# Shaping a nanobody against nucleoside 2-deoxyribosyltransferase

The surface this nanobody covers on bacterial nucleoside 2-deoxyribosyltransferase combines a tryptophan-bearing loop near the N terminus, the acidic end of a helix, and a loop of mixed charge.

Target sequence: MAEVIKAPEKVQWSNKKSIFLAGTIDNGQGIDWQSSVEQALSDLDITIFNPRRDDWDASWEQSIENPQFREQVEWELDHLDSSTLILMYFAPGSKSPVTLLEFGLHAVRDNLILVCEKGYWRRGNVEVVAARYGLPLYETLDHGLEIVREKLLVVNSDDKIAEPEKTDEENETDDNDGETQEA

Starting nanobody: QVQLQESGGGSVQAGGSLTLSCAASGYTSSKYSFGWFRQAPGKENEGVAAIIARIGRTTYADSVKGRFTISRDNAKDTVYLRMNSLKPEDTAIYYCASSKRDAWNPVDFDYWGQGTQVTVSS

Every structure and outcome here reflects a computer model's view of the interface, and none was measured in a lab. Residues are numbered sequentially along each chain, without an antibody numbering scheme.

At the start, the binder's CDR2 meets target D81 and V108 to D110, while its framework touches target Q12 and W13. CDR3 spans the site. Each variant is built on the best design so far, the incumbent, and compared with it.

## 1. D108->E

Suppose D108->E is introduced into CDR3. What happens to binding?

It probably weakens sharply. Binder D108 rests against target T84 and hydrogen-bonds to it, whereas the variant cannot be placed with confidence. Glutamate keeps the charge but adds a carbon, which suggests that reach matters here.

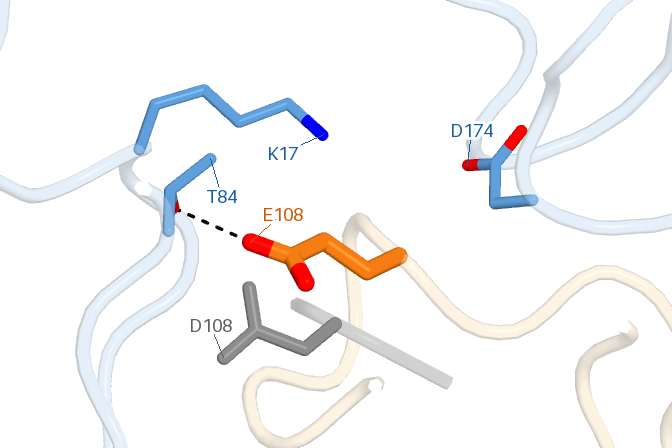
D108->E near target K17, T84 and D174, with the old side chain gray, the new one orange and target residues blue. Throughout, dashed lines are the polar contacts of just the one model drawn; only those that persist from model to model count as bonds in the text.

## 2. W104->M/F109->Y

Is the CDR3 variant W104->M/F109->Y a better binder than the incumbent?

No, it is predicted to be far poorer. Binder W104 lies against target W13 and S82 and hydrogen-bonds to the Q12 backbone, while binder F109 has no steady contact. Methionine cannot donate that bond, and tyrosine adds a hydroxyl that might disturb CDR3. No reliable pose emerges, and either swap could be responsible.

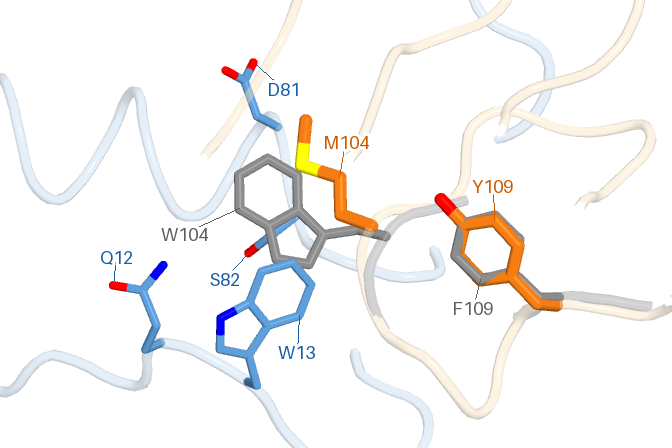
W104->M/F109->Y laid onto the incumbent's pose, with target Q12, W13, D81 and S82.

## 3. I52->V/R57->Y

Does I52->V/R57->Y in CDR2 strengthen or weaken the complex?

It greatly weakens the modelled complex, leaving no dependable pose. Both original residues touch target D81, with R57 forming a salt bridge. Removing a positive charge beside this acid is a plausible cost, though the smaller valine may also contribute.

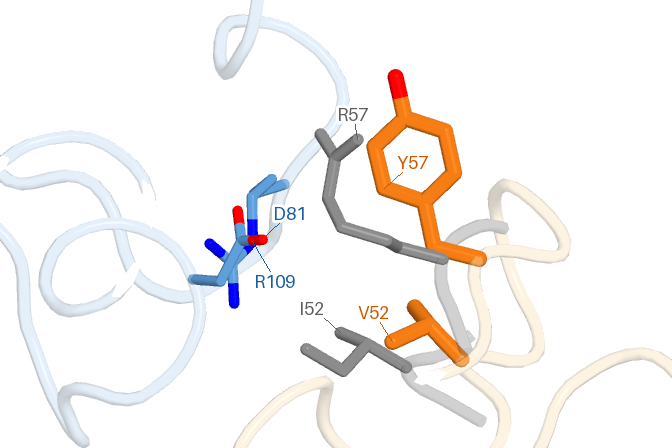
I52->V/R57->Y laid onto the incumbent's pose, beside target D81 and R109.

## 4. D102->R/N105->T

What happens to binding with D102->R/N105->T in CDR3?

Predicted binding drops steeply, and the placement becomes uncertain. Binder D102 forms a salt bridge with target R109, and binder N105 hydrogen-bonds to the backbone of target S14 and S82. Arginine could repel R109, and threonine may fall short of the backbone.

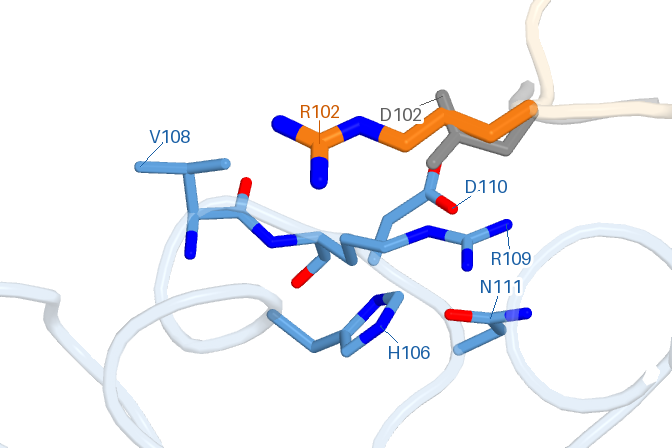
D102->R laid onto the incumbent's pose, near target H106, R109 and D110.

## 5. R101->N/Y111->H

Suppose CDR3 receives R101->N/Y111->H. How does binding respond?

It likely becomes much weaker. Binder R101 only grazes target D110, and binder Y111 has no lasting contact, yet the variant finds no convincing pose. The contacts do not explain this loss.

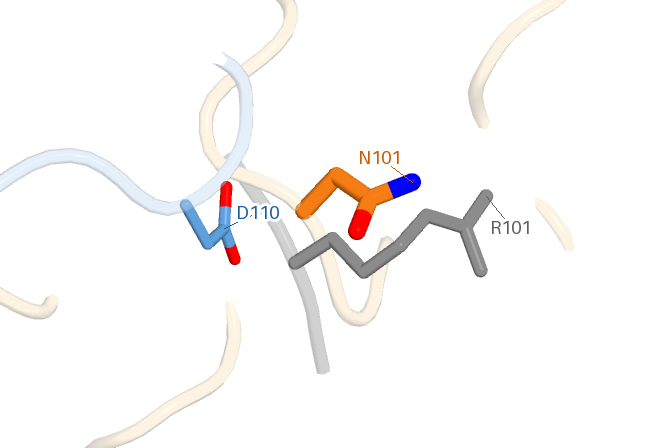
R101->N laid onto the incumbent's pose, beside target D110.

## 6. R57->L/D102->N

Does R57->L/D102->N, spanning CDR2 and CDR3, make a better binder?

No, the prediction is for a much poorer one. The swaps neutralize the binder's salt-bridge partners for target D81 and R109, and no trustworthy pose remains. Lost charge pairing may be the cause, but the two effects cannot be separated.

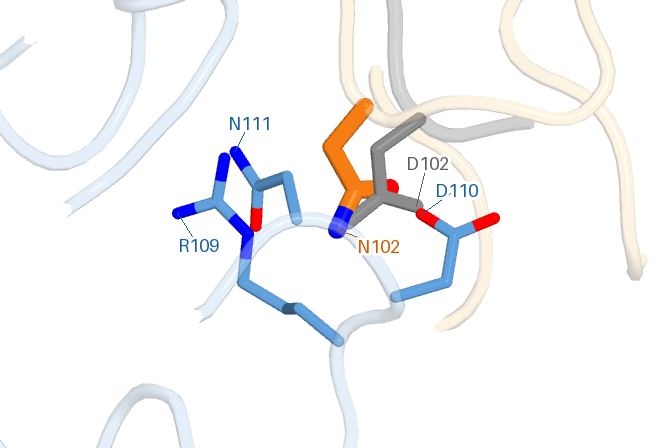
D102->N with target R109, D110 and N111.

## 7. R54->K/V107->F/Y111->F

Is the complex stronger or weaker with R54->K/V107->F/Y111->F?

It is computed to be far weaker, with no settled arrangement. In CDR2, R54 forms a salt bridge with target D110. In CDR3, V107 sits against target K16 and K17, while Y111 makes no steady contact. Lysine's shorter reach or phenylalanine's bulk at 107 could matter, but neither is tested alone.

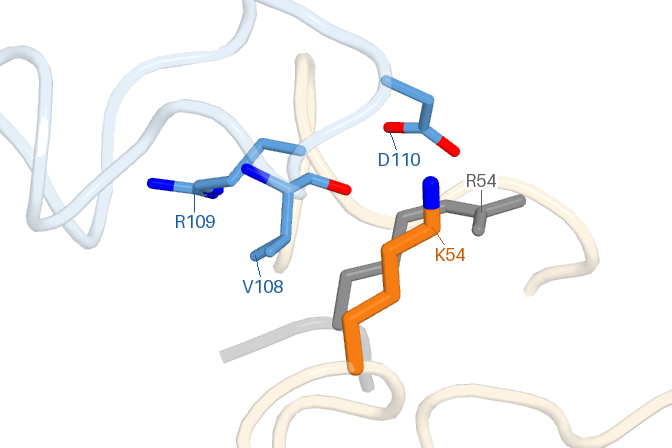
R54->K laid onto the incumbent's pose, with target V108, R109 and D110.

## 8. I55->Q/W104->H

Where does binding go with I55->Q/W104->H?

It is expected to fall a long way. I55 in CDR2 leans on target R109, and W104 in CDR3 on target W13 and S82. Both replacements are more polar and may give up useful nonpolar packing, though the variant's pose is too uncertain to confirm this.

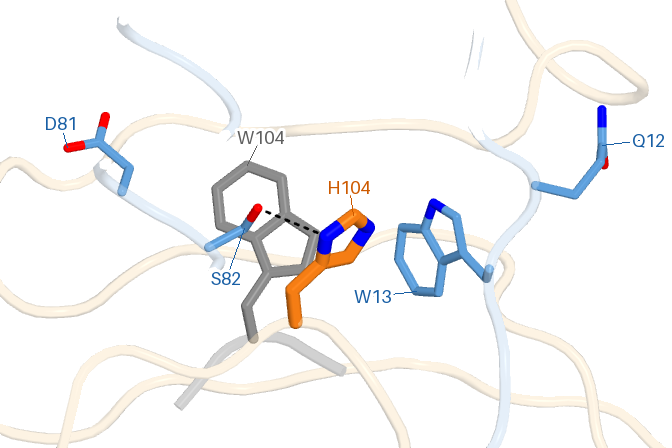
W104->H among target Q12, W13, D81 and S82.

## 9. S99->V/D102->P/W104->M

Suppose S99->V/D102->P/W104->M goes into CDR3. What happens to binding?

It likely improves, and this variant becomes the incumbent. Binder position 99 has no steady contact before or after. P102 lies against target D81 and R109, giving up the salt bridge to R109 and a backbone hydrogen bond to target D110, but also removing a negative charge near that acid. M104 keeps the packing against target W13 and S82, without the bond to Q12.

The pose shifts. Binder N45 gains a backbone hydrogen bond to target N15, binder R57 a salt bridge to target D78, and binder T59 contact with target W13. Binder R54 loses its packing along target V108 to D110.

Proline may stiffen CDR3 while easing repulsion, but no single swap can take the credit. W104->M also appears in variant 2, so the accompanying swaps evidently matter.

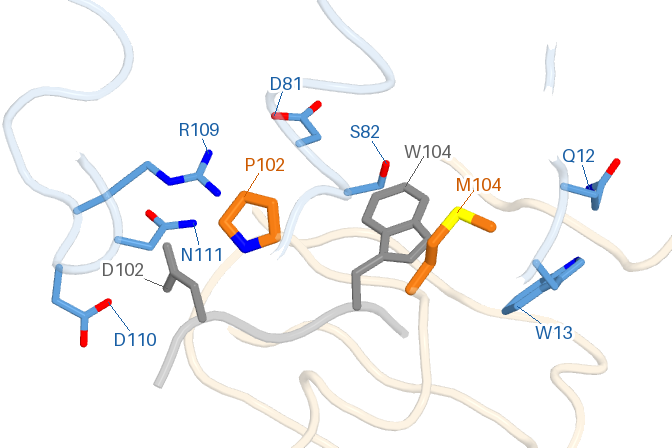
D102->P/W104->M with target W13, D81, S82, R109 and D110.

## 10. A103->R/D108->G

Is the CDR3 variant A103->R/D108->G better than the new incumbent?

No, it is modelled as a far poorer binder with no clear pose. Binder A103 shares a backbone-to-backbone hydrogen bond with target D81, and arginine might crowd that close approach. Glycine at 108 deletes the side chain that bonds to target T84.

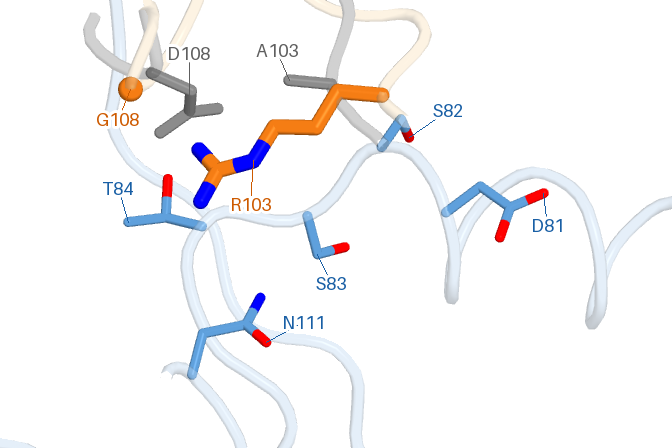
A103->R/D108->G laid onto the incumbent's pose, near target D81, S82 and T84.

## 11. K31->D/G56->D/M104->Y

Does K31->D/G56->D/M104->Y, one swap in each CDR, strengthen or weaken the complex?

It weakens the predicted complex. In a shifted pose, Y104 keeps contact with target W13 and S82 and adds V11, while binder P106 meets target S14. Neither 31 nor 56 contacts the target steadily, before or after. The extra packing does not explain the decline, although two new acids may suit this acidic target poorly.

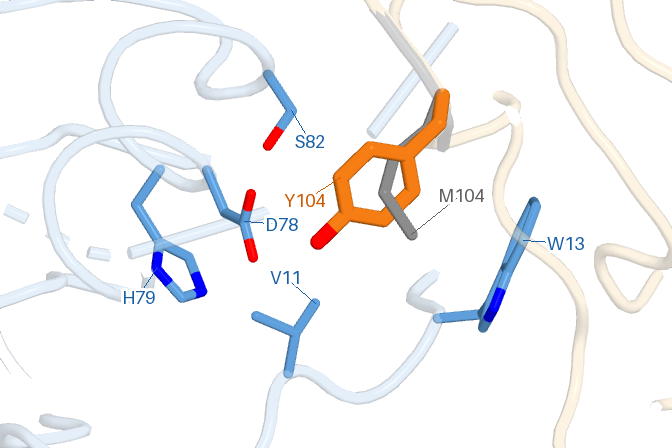
M104->Y near target V11, W13 and S82, with the old binder laid onto the new pose.

## 12. T59->V

What does T59->V in CDR2 do to binding?

Predicted binding increases, and the swap is carried forward. Both residues sit against target W13, though the pose shifts. Valine replaces threonine's hydroxyl with a methyl group, which probably offers the tryptophan ring a better nonpolar partner of similar size.

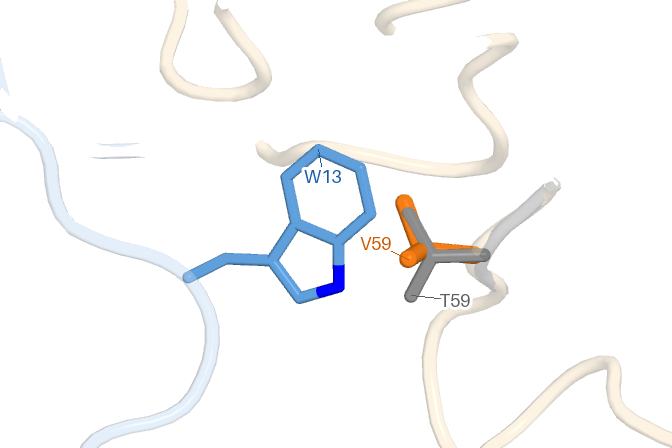
T59->V beside target W13, with the old binder laid onto the new pose.

## 13. K100->R

Suppose K100->R is made in CDR3. How does binding change?

Probably very little, so the incumbent stays. Binder K100 only brushes target D168 and D174, while arginine forms a salt bridge with target E172 in a shifted pose. This acidic tail may be too mobile and exposed for the pairing to add much.

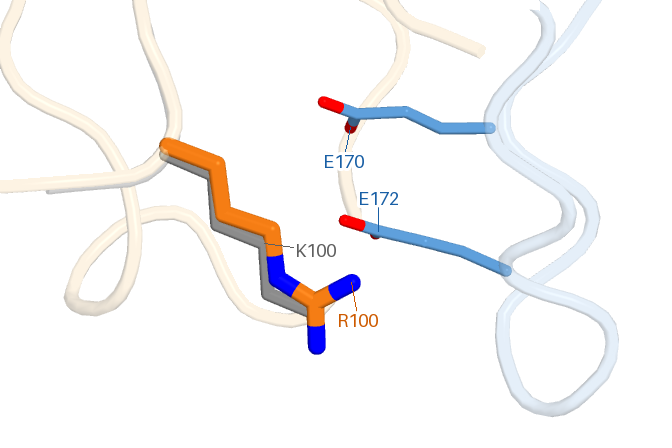
K100->R near target E170 and E172, with the old binder laid onto the new pose.

## 14. R101->K/D108->Y

Does R101->K/D108->Y in CDR3 give a better binder?

No, it is expected to bind far worse. Binder R101 lightly touches target S83, T84, D110 and N111, and binder D108 still bonds to T84. The variant has no reliable pose. Tyrosine may be too bulky there, consistent with a need for aspartate's particular geometry, though lysine could share the blame.

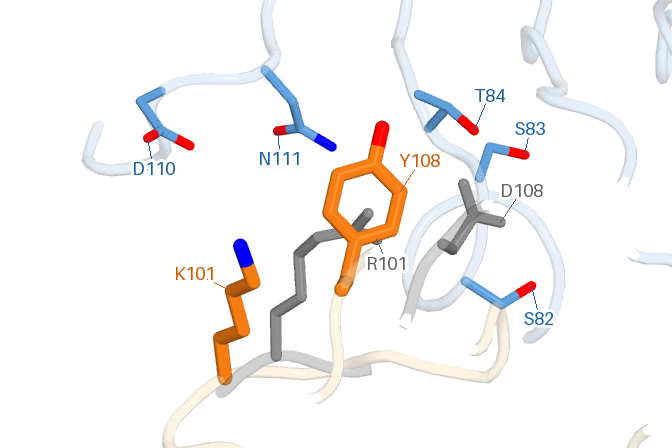
R101->K/D108->Y with target S83, T84, D110 and N111.

## 15. Y27->V/I52->F

Does Y27->V/I52->F strengthen or weaken the complex?

It strengthens the modelled complex, and both swaps join the incumbent. Position 27 in CDR1 has no steady contact either way. In CDR2, F52 rests on target D81 as isoleucine does. As the pose shifts, binder Y60 gains a backbone hydrogen bond to target W13, and binder R101 a salt bridge to target D110. The broader ring may seat the binder better, but its effect is not isolated.

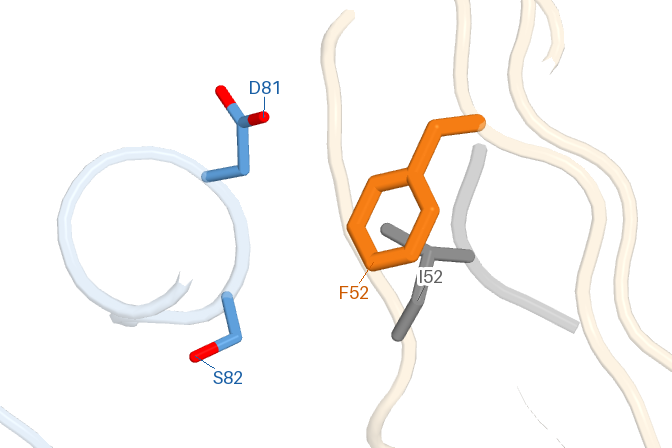
I52->F beside target D81 and S82.

## 16. V59->M/N105->T

What happens to binding with V59->M/N105->T?

Computed binding decreases sharply, and no convincing pose survives. V59 in CDR2 touches target W13, where methionine may be too long. N105 in CDR3 bonds to the backbone of target S14. Threonine at 105 also features in variant 4, which casts suspicion on it without proving the case.

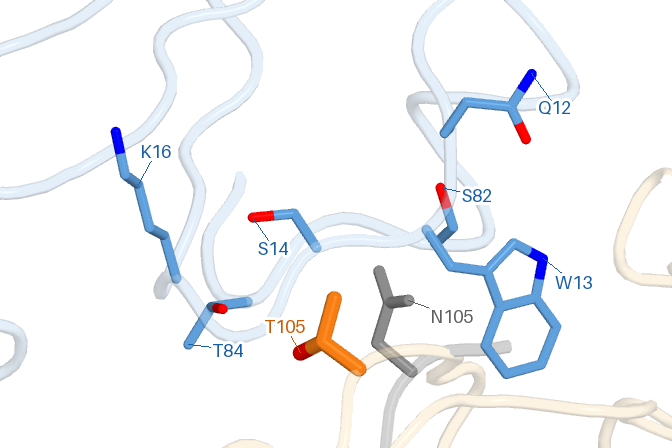
N105->T near target W13, S14, K16 and S82.

## 17. R54->Y

Suppose CDR2 takes R54->Y. What becomes of binding?

It likely stays about the same, and the swap is not kept. Binder R54 by now has no steady contact, and tyrosine merely skims target V108 and R109. The pose shifts and binder Q1 meets target E172, with no evident benefit. Position 54 seems peripheral in this incumbent.

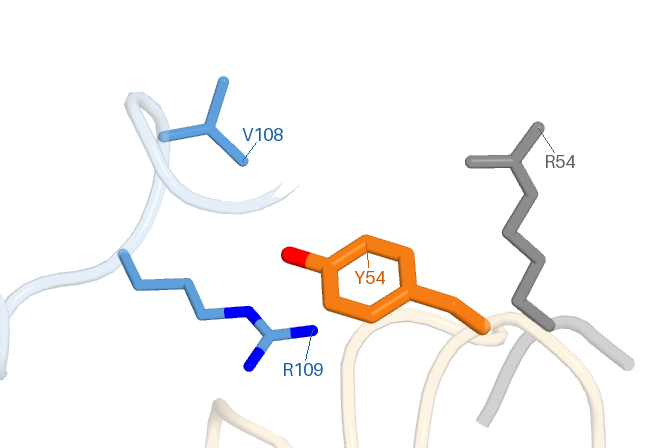
R54->Y beside target V108 and R109.

## 18. N105->L/D110->S

Is the CDR3 variant N105->L/D110->S a better binder than the incumbent?

No, it is predicted to be much poorer, with no dependable placement. Leucine resembles asparagine in size, but its side chain cannot hydrogen-bond to the backbone of target S14. The binder's own D110 has no steady target contact, so the lost amide is the likelier cause, though an effect on loop shape remains possible.

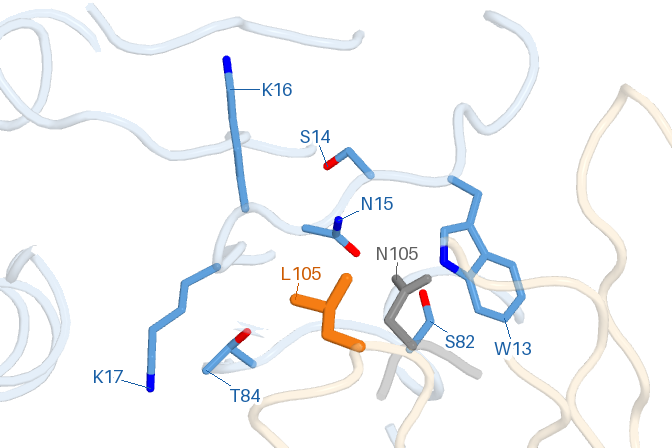
N105->L among target W13, S14, N15, K16 and S82.

## What does this target want from a binder?

The best design is variant 15, which carries Y27->V/I52->F/T59->V/S99->V/D102->P/W104->M. It is predicted to bind far better than the start, with a confidently modelled interface.

Final sequence: QVQLQESGGGSVQAGGSLTLSCAASGVTSSKYSFGWFRQAPGKENEGVAAIFARIGRTVYADSVKGRFTISRDNAKDTVYLRMNSLKPEDTAIYYCASVKRPAMNPVDFDYWGQGTQVTVSS

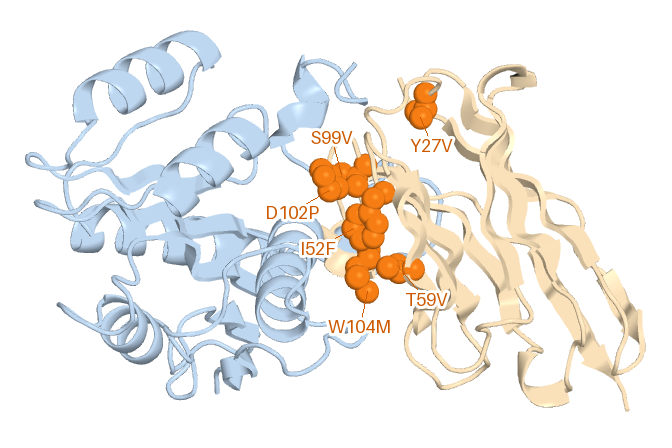
The whole final complex, with the target pale blue, the binder pale orange and side chains that differ from the start as orange spheres.

The predictions favor nonpolar side chains of modest size around target W13, supplied by binder V59 and M104. Valine at 59 is the only gain traced to a single swap. At the acidic helix, they favor binder R57 pairing with target D78 and D81, while binder F52 and P102 press against D81 and binder A103 bonds to its backbone.

Short polar side chains appear to anchor CDR3: N105 bonds to the backbone of target S14, and D108 to target T84. Around them, binder R101 pairs with target D110, and binder V107 fits against target N15, K17 and I161. The framework adds hydrogen bonds from E44 and N45 to target N15 and from Y60 to target W13, plus packing of Y95 against target P164.

The predictions argue most directly against lengthening binder D108. On the less certain evidence of combined swaps, they also discourage replacing binder N105, removing the charge at 57, or adding bulk at 103 and 107. Extra contacts with the target's acidic tail bring no clear predicted gain.